Designing a minibinder for azadirone synthase LFS

The target is the Fe2OG dioxygenase domain of azadirone synthase LFS from Melia azedarach.

Target sequence: ANANYTNMFHYGVHGANLLKDVVGTTPHCDLNLFTLLATDDIWGLQICREKNAESQVWEAIAPVKGAYIVNVGDMLEMLTNGIFRSILHRVVFNQERYSTGTFICP

Starting binder: MERKIRLDEPDGRITLDEFARRARDPATRAAAIELFPYLVARYVLPNIDPAEEFIVRVEERPSRDPDFINATLYITRPSGKVVLPYEKYRQ

In silico complex, binder last:
Amino acid sequence: ANANYTNMFHYGVHGANLLKDVVGTTPHCDLNLFTLLATDDIWGLQICREKNAESQVWEAIAPVKGAYIVNVGDMLEMLTNGIFRSILHRVVFNQERYSTGTFICP
Amino acid sequence: MERKIRLDEPDGRITLDEFARRARDPATRAAAIELFPYLVARYVLPNIDPAEEFIVRVEERPSRDPDFINATLYITRPSGKVVLPYEKYRQ
């Protein structure tokens, strides 16, 4: 049976001057098969496509209302012998932000 | 590039095991890139209508490692909207 689950994520802002970005999650890869991410219109998701590079390059992913952004997880990387590689990602934001993640765990 | 897919198409029968086998094999791995949206669409909703259309967009980038698939998948249900928690409380 599948052990899929959905989490809601709130990235809050407290009375602070938001002239700088705040780390919402530190860089990581998801352990599951893949994750369906849905966000509001606020930028925050960044990915590193070349996670094993000597100097990592982080790319901001534009929010797409009504769409899931699909992050490959460690399980799919293992099953495909590294051909579909898990996505190193983080959240950095400067406005209140919400998202959901549906973690697919077959 | 955007395209429309439905799970009632032949590719919608793809299983995780078959997908993984094709991805591992250099002779079929390019086809696995085309199959990935079908695999994902199975998990968007637990009781998917096989005739429901999904709009999928794959953004590919050149990879420094030619064995690495460097792409981002976006998948949209035209008939559905993801309900975010703050939208629920605002509405």

Every structure and effect on binding here is a computed prediction, presumably a reasonable guess but never a measurement.

1. Problem: The starting binder is the template. Its F19 rests on target L76 and F84, and its I75 lies against target Y68. Does substituting F to W at position 19 and I to V at position 75 impair binding? Solution: Yes, predicted binding is impaired, and the template stays. W19 adds target T80, but binder F36 loses target V70 and V72. V75 keeps only a backbone hydrogen bond to Y68. Either the bulkier ring or the shorter side chain may spoil the fit.

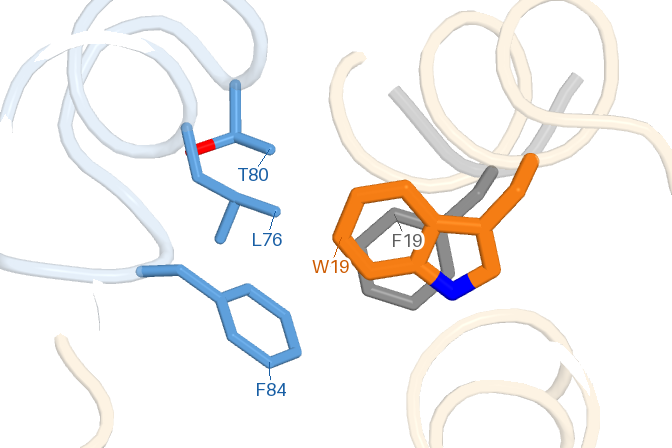
F to W at position 19 beside target L76, T80 and F84, with the old side chain gray, the new one orange and target residues blue. These views use one predicted model apiece and draw its polar contacts as dashes; a bond that most other predictions lack is treated as absent in the text.

2. Problem: Binder R24 hydrogen-bonds to the backbone of target L79 and touches T80 and N81, while binder L84 touches target A38. With R to E at position 24 and L to F at position 84, does the variant still hold onto the target as well? Solution: Yes, and the prediction is even better, so it becomes the template. E24 hydrogen-bonds to target N81, and binder R64 gains a salt bridge to target E50. These polar contacts may help, though neither substitution is tested alone. The binder's new F84 finds no steady partner.

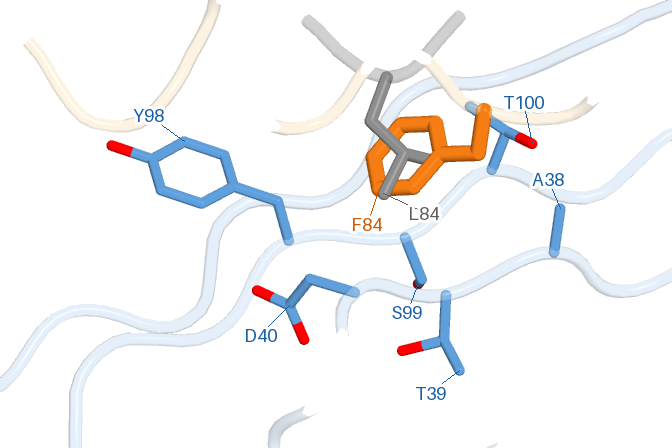
L to F at position 84 near target A38, Y98 and T100.

3. Problem: Binder F19 now sits against target T80 and F84, and binder R64 forms that salt bridge. Suppose F to M at position 19 and R to K at position 64 were introduced. What would happen to binding? Solution: It would probably weaken, so both are dropped. M19 loses T80, and K64 still touches E50 but without the bridge. Lysine keeps the charge yet may lack the geometry of arginine's broad tip.

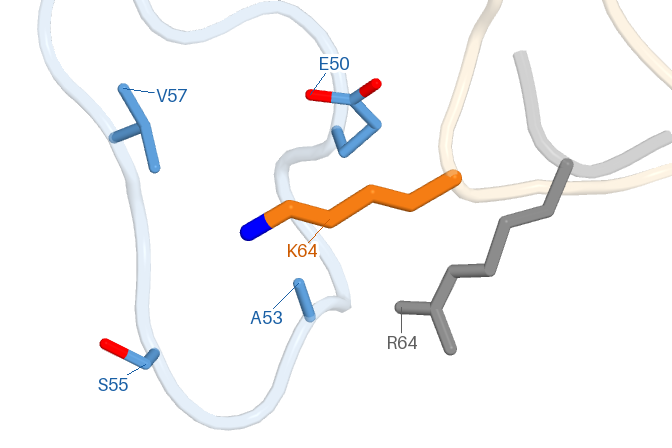
R to K at position 64 near target E50, S55 and V57.

4. Problem: Binder F36 meets target F84, while the binder's own F84 has no steady contact. How does a variant with F to A at position 36 and F to L at position 84 stack up against the template? Solution: Far behind it in predicted binding, with no reliable placement on the target. The starting binder docks with leucine at 84, so suspicion falls mainly on the hydrophobic surface removed at 36.

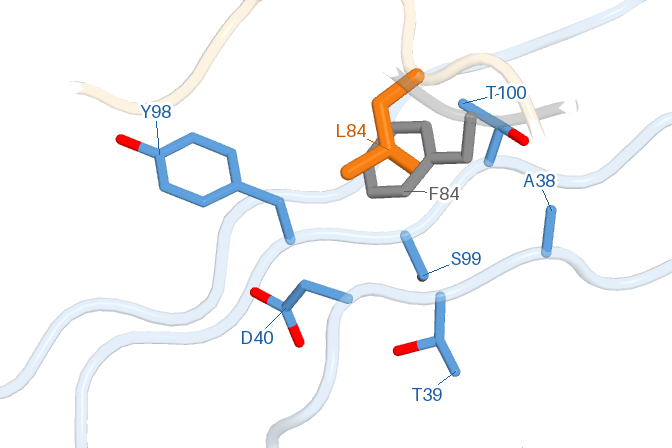
F to L at position 84 near target A38, Y98 and T100.

5. Problem: Neither I75 nor E87 of the template touches the target consistently. Does substituting I to V at position 75 and E to Q at position 87 impair binding? Solution: No, predicted binding is left about intact, and the template is kept. V75 stays out of contact, while Q87 hydrogen-bonds to target R85 and the backbone of R49. The contacts do not explain why these bonds bring no gain.

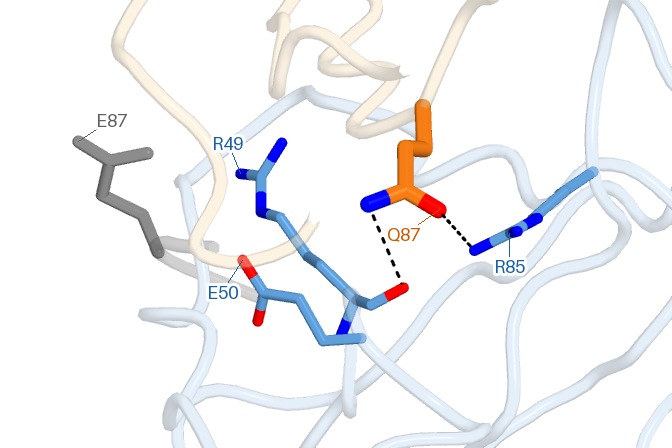
E to Q at position 87 near target R49, E50 and R85, with the old binder laid onto the new pose.

6. Problem: Binder L16 nestles against target L33 and L79, and binder Y86 has no regular partner. With L to A at position 16 and Y to E at position 86, does the variant hold on as well? Solution: No, it is predicted to hold on far less well and is discarded. No dependable pose emerges. Alanine probably leaves a gap between the target's leucines, though the new charge at 86 may also matter.

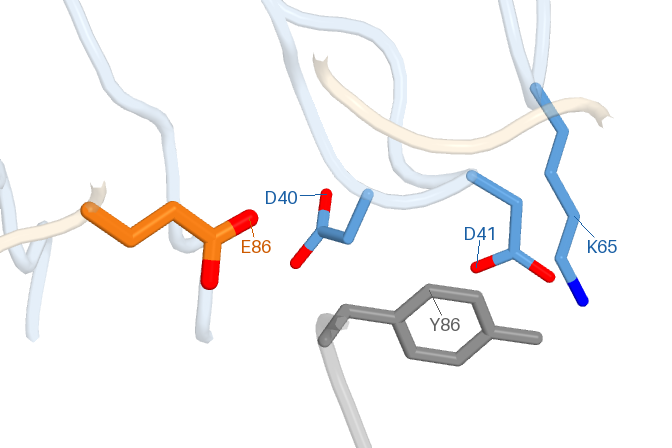
Y to E at position 86 near target D40, D41 and K65, with the variant laid onto the earlier pose.

7. Problem: The template's L73 and Y74 make no lasting target contacts. Suppose L to F at position 73 and Y to W at position 74 were introduced. What would happen to binding? Solution: Probably little change at all, and the template stands. F73 reaches target V70 and F84, and W74 covers target V64, A67 and I69. Losses may offset this, as binder V44 leaves target L36 and binder R64 loses its backbone bond to target E50.

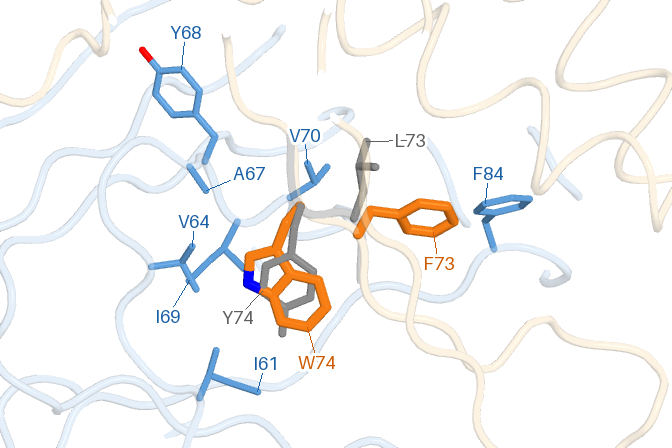
L to F at position 73 and Y to W at position 74 near target V64, A67, I69, V70 and F84.

8. Problem: Binder A32 and I75 also lack steady contacts. How does a variant with A to L at position 32 and I to M at position 75 stack up against the template? Solution: Far behind it, by prediction. L32 reaches target F84 and M75 makes a backbone hydrogen bond to target Y68, while binder E24 slips off target N81. These changes hardly account for so large a drop.

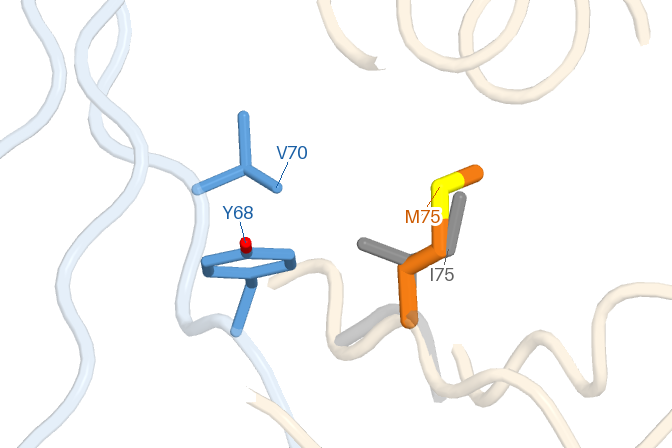
I to M at position 75 near target Y68 and V70.

9. Problem: Binder A23 touches target T80, and binder R29 lies along target I83. Does substituting A to F at position 23 and R to V at position 29 impair binding? Solution: Yes, modelled binding is impaired, and neither is kept. F23 spreads over target T80, I83 and F84, but binder F19 loses target F84, and V29 only grazes I83. The new ring may displace its neighbor, and valine may be too short.

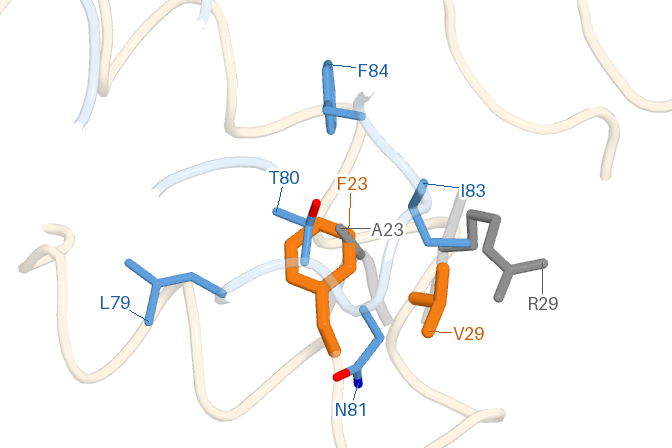
A to F at position 23 and R to V at position 29 near target T80, I83 and F84, with the old binder laid onto the new pose.

10. Problem: Binder E24 hydrogen-bonds to target N81, and binder K88 has no steady partner. With E to N at position 24 and K to T at position 88, does the variant hold on as well? Solution: Yes, and it is predicted to do even better, becoming the template. N24 bonds to both target N81 and the backbone of L79, plausibly because an amide can donate as well as accept hydrogen bonds. T88 bonds to the backbone of target I83 and touches target F84. The binder's last strand now lies along the target, with binder F84 in a hydrophobic patch. Either substitution could supply the gain.

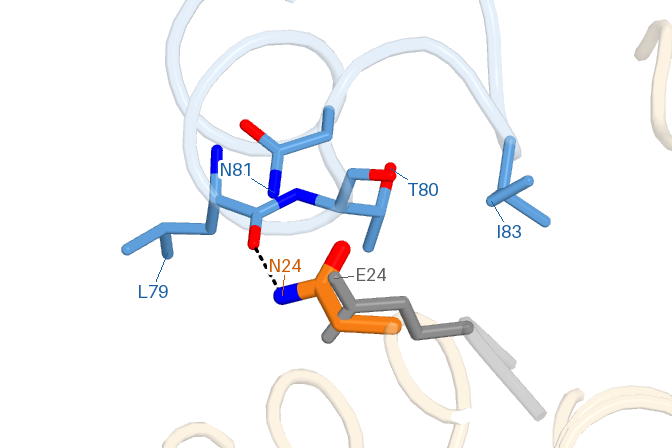
E to N at position 24 near target L79, T80, N81 and I83.

11. Problem: In this template, N47 has no steady contact and P85 leans on target I47. Suppose N to H at position 47 and P to V at position 85 were introduced. What would happen to binding? Solution: It would probably weaken, so the template is retained. H47 finds no partner, and V85 gives up I47 and only brushes target V70. Proline's rigid ring may help position the strand.

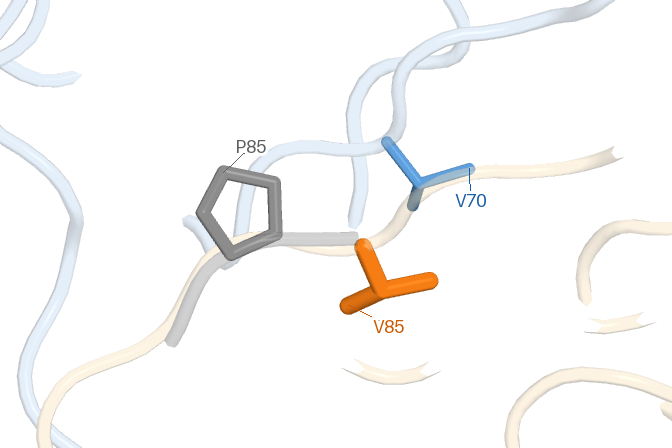
P to V at position 85 near target V70, with the old binder laid onto the new pose.

12. Problem: Binder V82 lightly touches target Y68 and V70, and binder N47 has no regular contact. How does a variant with N to H at position 47 and V to K at position 82 stack up? Solution: Far behind the template in the prediction. H47 again has no partner, K82 lies against Y68, and the binder shifts, pulling its I33 off target I83 and F84. A long, charged side chain may suit this hydrophobic spot poorly.

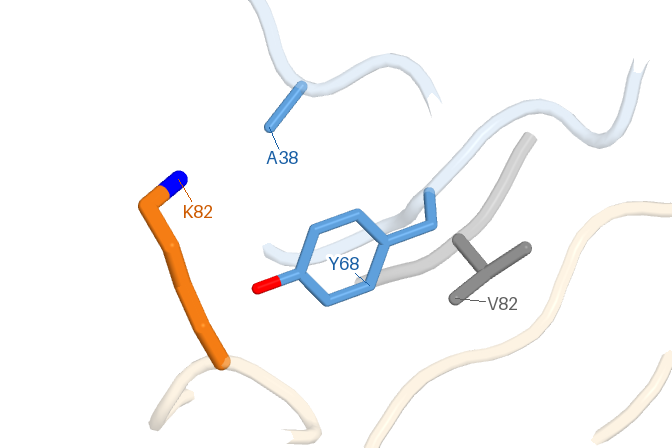
V to K at position 82 near target A38 and Y68, with the old binder laid onto the new pose.

13. Problem: Binder F36 spans target F34 and F84, and binder V82 skims target Y68 and V70. Does substituting F to L at position 36 and V to K at position 82 impair binding? Solution: Yes, predicted binding is severely impaired, and both are dropped. L36 loses F34, K82 has no steady contact, and the binder moves again. Both shifted variants carry K82, which makes it a suspect and leaves the cost of leucine uncertain.

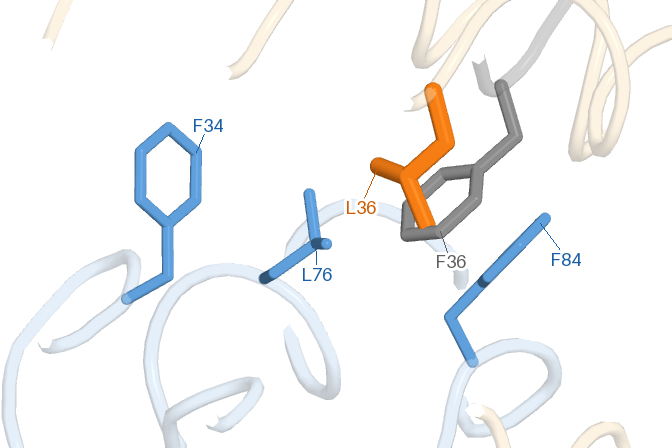
F to L at position 36 near target F34, L76 and F84.

14. Problem: Binder F36 contacts target F34 and F84, while binder E87 touches target E50 and forms a salt bridge with target R85. With F to Y at position 36 and E to K at position 87, does the variant hold on as well? Solution: No, it is expected to hold on far less well and is set aside. Y36 keeps both partners. K87 trades the R85 bridge for one with E50, and binder R64 loses its own bridge to E50. The two positive side chains may compete, though burying tyrosine's hydroxyl could also be costly.

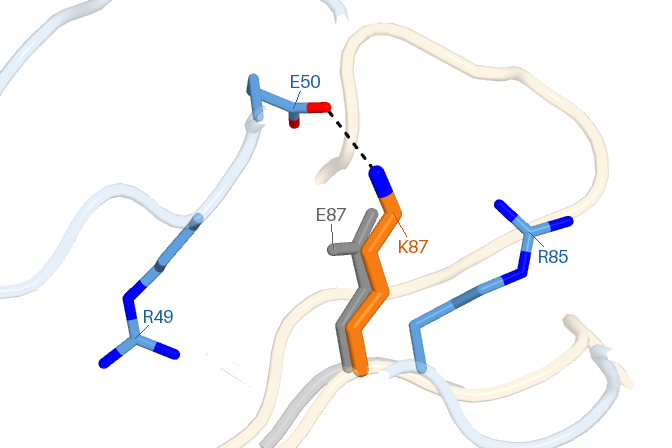
E to K at position 87 near target R49, E50 and R85.

15. Problem: Binder F84 fits among target F34, V70, N71 and V72, and binder Y86 touches target F84 and makes a backbone hydrogen bond to target R49. Suppose F to E at position 84 and Y to L at position 86 were introduced. What would happen to binding? Solution: It would probably weaken greatly, so neither is adopted. The binder shifts, E84 only grazes target Y68, and L86 loses contact. A carboxylate is likely a poor replacement for a ring in this greasy patch.

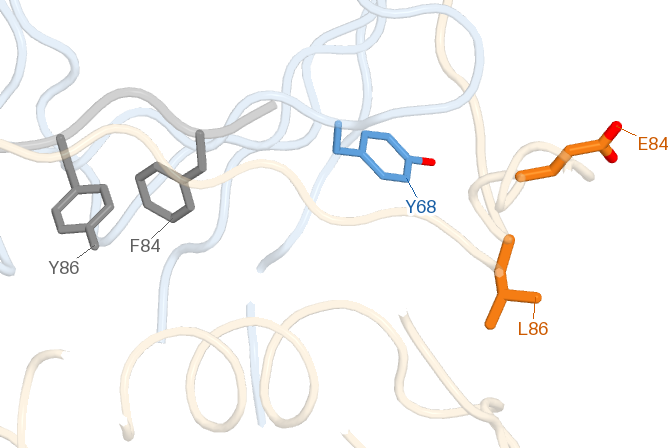
F to E at position 84 and Y to L at position 86 near target Y68, with the old binder laid onto the new pose.

16. Problem: Binder L16 touches target L33, L79 and P106, and binder F19 touches target F84. How does a variant with L to F at position 16 and F to Y at position 19 stack up? Solution: Far behind the template in computed binding. F16 swaps P106 for target L76, Y19 keeps its partner, and binder N24 loses target N81. The extra bulk may nudge the first helix out of place.

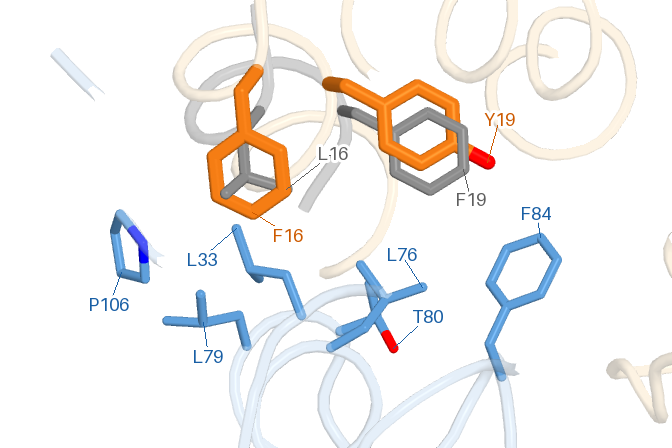
L to F at position 16 and F to Y at position 19 near target L33, L76, L79, F84 and P106.

17. Problem: Binder L16 sits among target L33, L79 and P106, and binder P85 meets target I47. Does substituting L to M at position 16 and P to E at position 85 impair binding? Solution: Yes, heavily in the prediction, and the template remains. E85 keeps I47 and gains a salt bridge to target R49, but M16 exchanges P106 for target F34, and binder N24 again loses target N81. Leucine's shape, proline's stiffness or both seem to outweigh the added bridge.

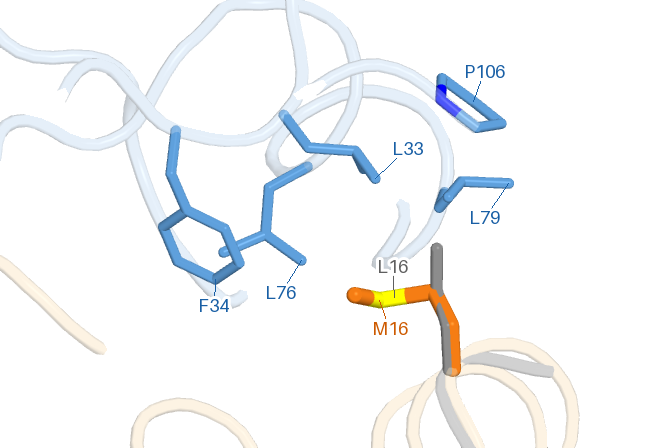
L to M at position 16 near target L33, F34, L79 and P106.

18. Problem: Binder R64 forms a salt bridge with target E50 and bonds to the backbone of target S55, while binder D65 pairs with target R85. With R to G at position 64 and D to G at position 65, does the variant hold on as well? Solution: No, its modelled hold is far weaker, and it is discarded. Neither glycine keeps a steady contact. Removing the charges, and perhaps loosening the loop, likely explains the drop.

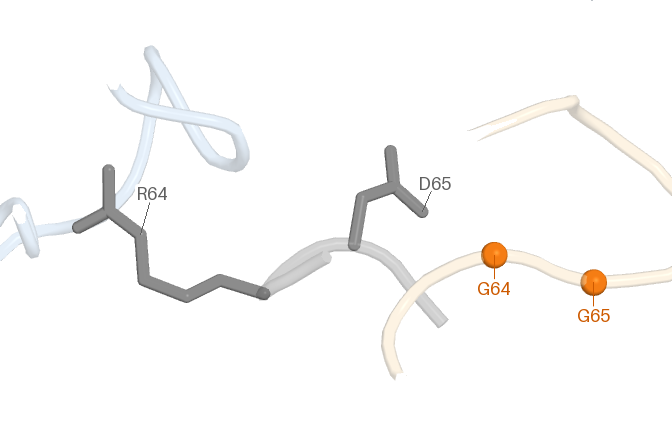
R to G at position 64 and D to G at position 65, with the old binder laid onto the new pose and no target residue close enough to draw.

19. Problem: Binder R64 engages target E50 and S55, and binder E87 engages target E50 and R85. Suppose R to K at position 64 and E to D at position 87 were introduced. What would happen to binding? Solution: It would probably weaken sharply, so both are dropped. K64 loses the E50 salt bridge and the S55 bond. D87 keeps the R85 bridge but no longer reaches E50. With both charges preserved, length and shape appear to matter too.

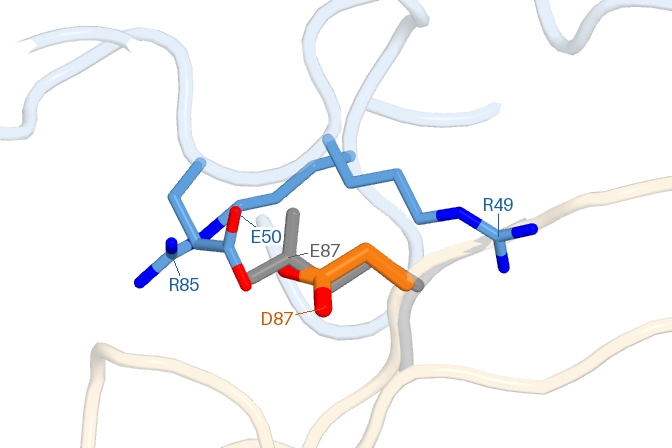
E to D at position 87 near target R49, E50 and R85.

The best design is variant 10, predicted to bind far better than the start and with a confidently modelled interface. Relative to the start, it carries R to N at position 24, L to F at position 84 and K to T at position 88.

Final binder: MERKIRLDEPDGRITLDEFARRANDPATRAAAIELFPYLVARYVLPNIDPAEEFIVRVEERPSRDPDFINATLYITRPSGKVVFPYETYRQ

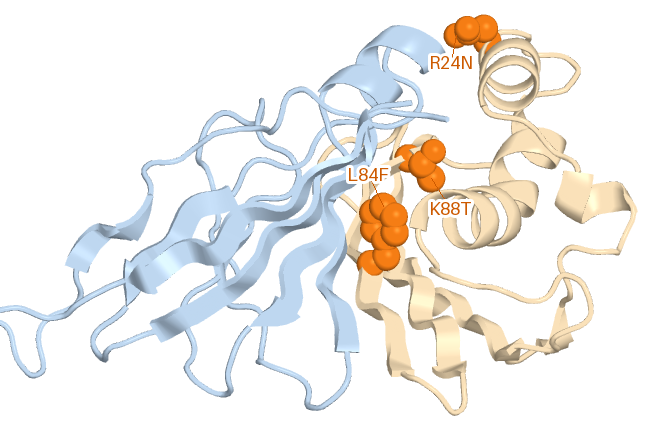
The final complex, with the target pale blue, the binder pale orange and the side chains that differ from the start as orange spheres.

Because substitutions come in pairs, preferences at single positions remain inferences. The predictions favor closely fitting hydrophobic side chains over target L33, F34, V70, L79 and F84, supplied by binder L16, F19, F36 and F84. They also favor a last strand that pairs with the target backbone at G66, Y68, V70, I83 and R85, with a small nonpolar residue at binder position 82, proline at 85 and tyrosine at 86.

Around this core, they favor short, neutral hydrogen-bonding residues: binder N24 for target L79 and N81, and binder T88 for target I83. Charges do best where they match, with binder R64 facing target E50 and binder D65 and E87 facing target R85. The predictions argue against resizing the hydrophobic anchors, placing a charge at binder position 82 or 84, replacing R64 even with lysine, and assuming that an extra contact will improve a design.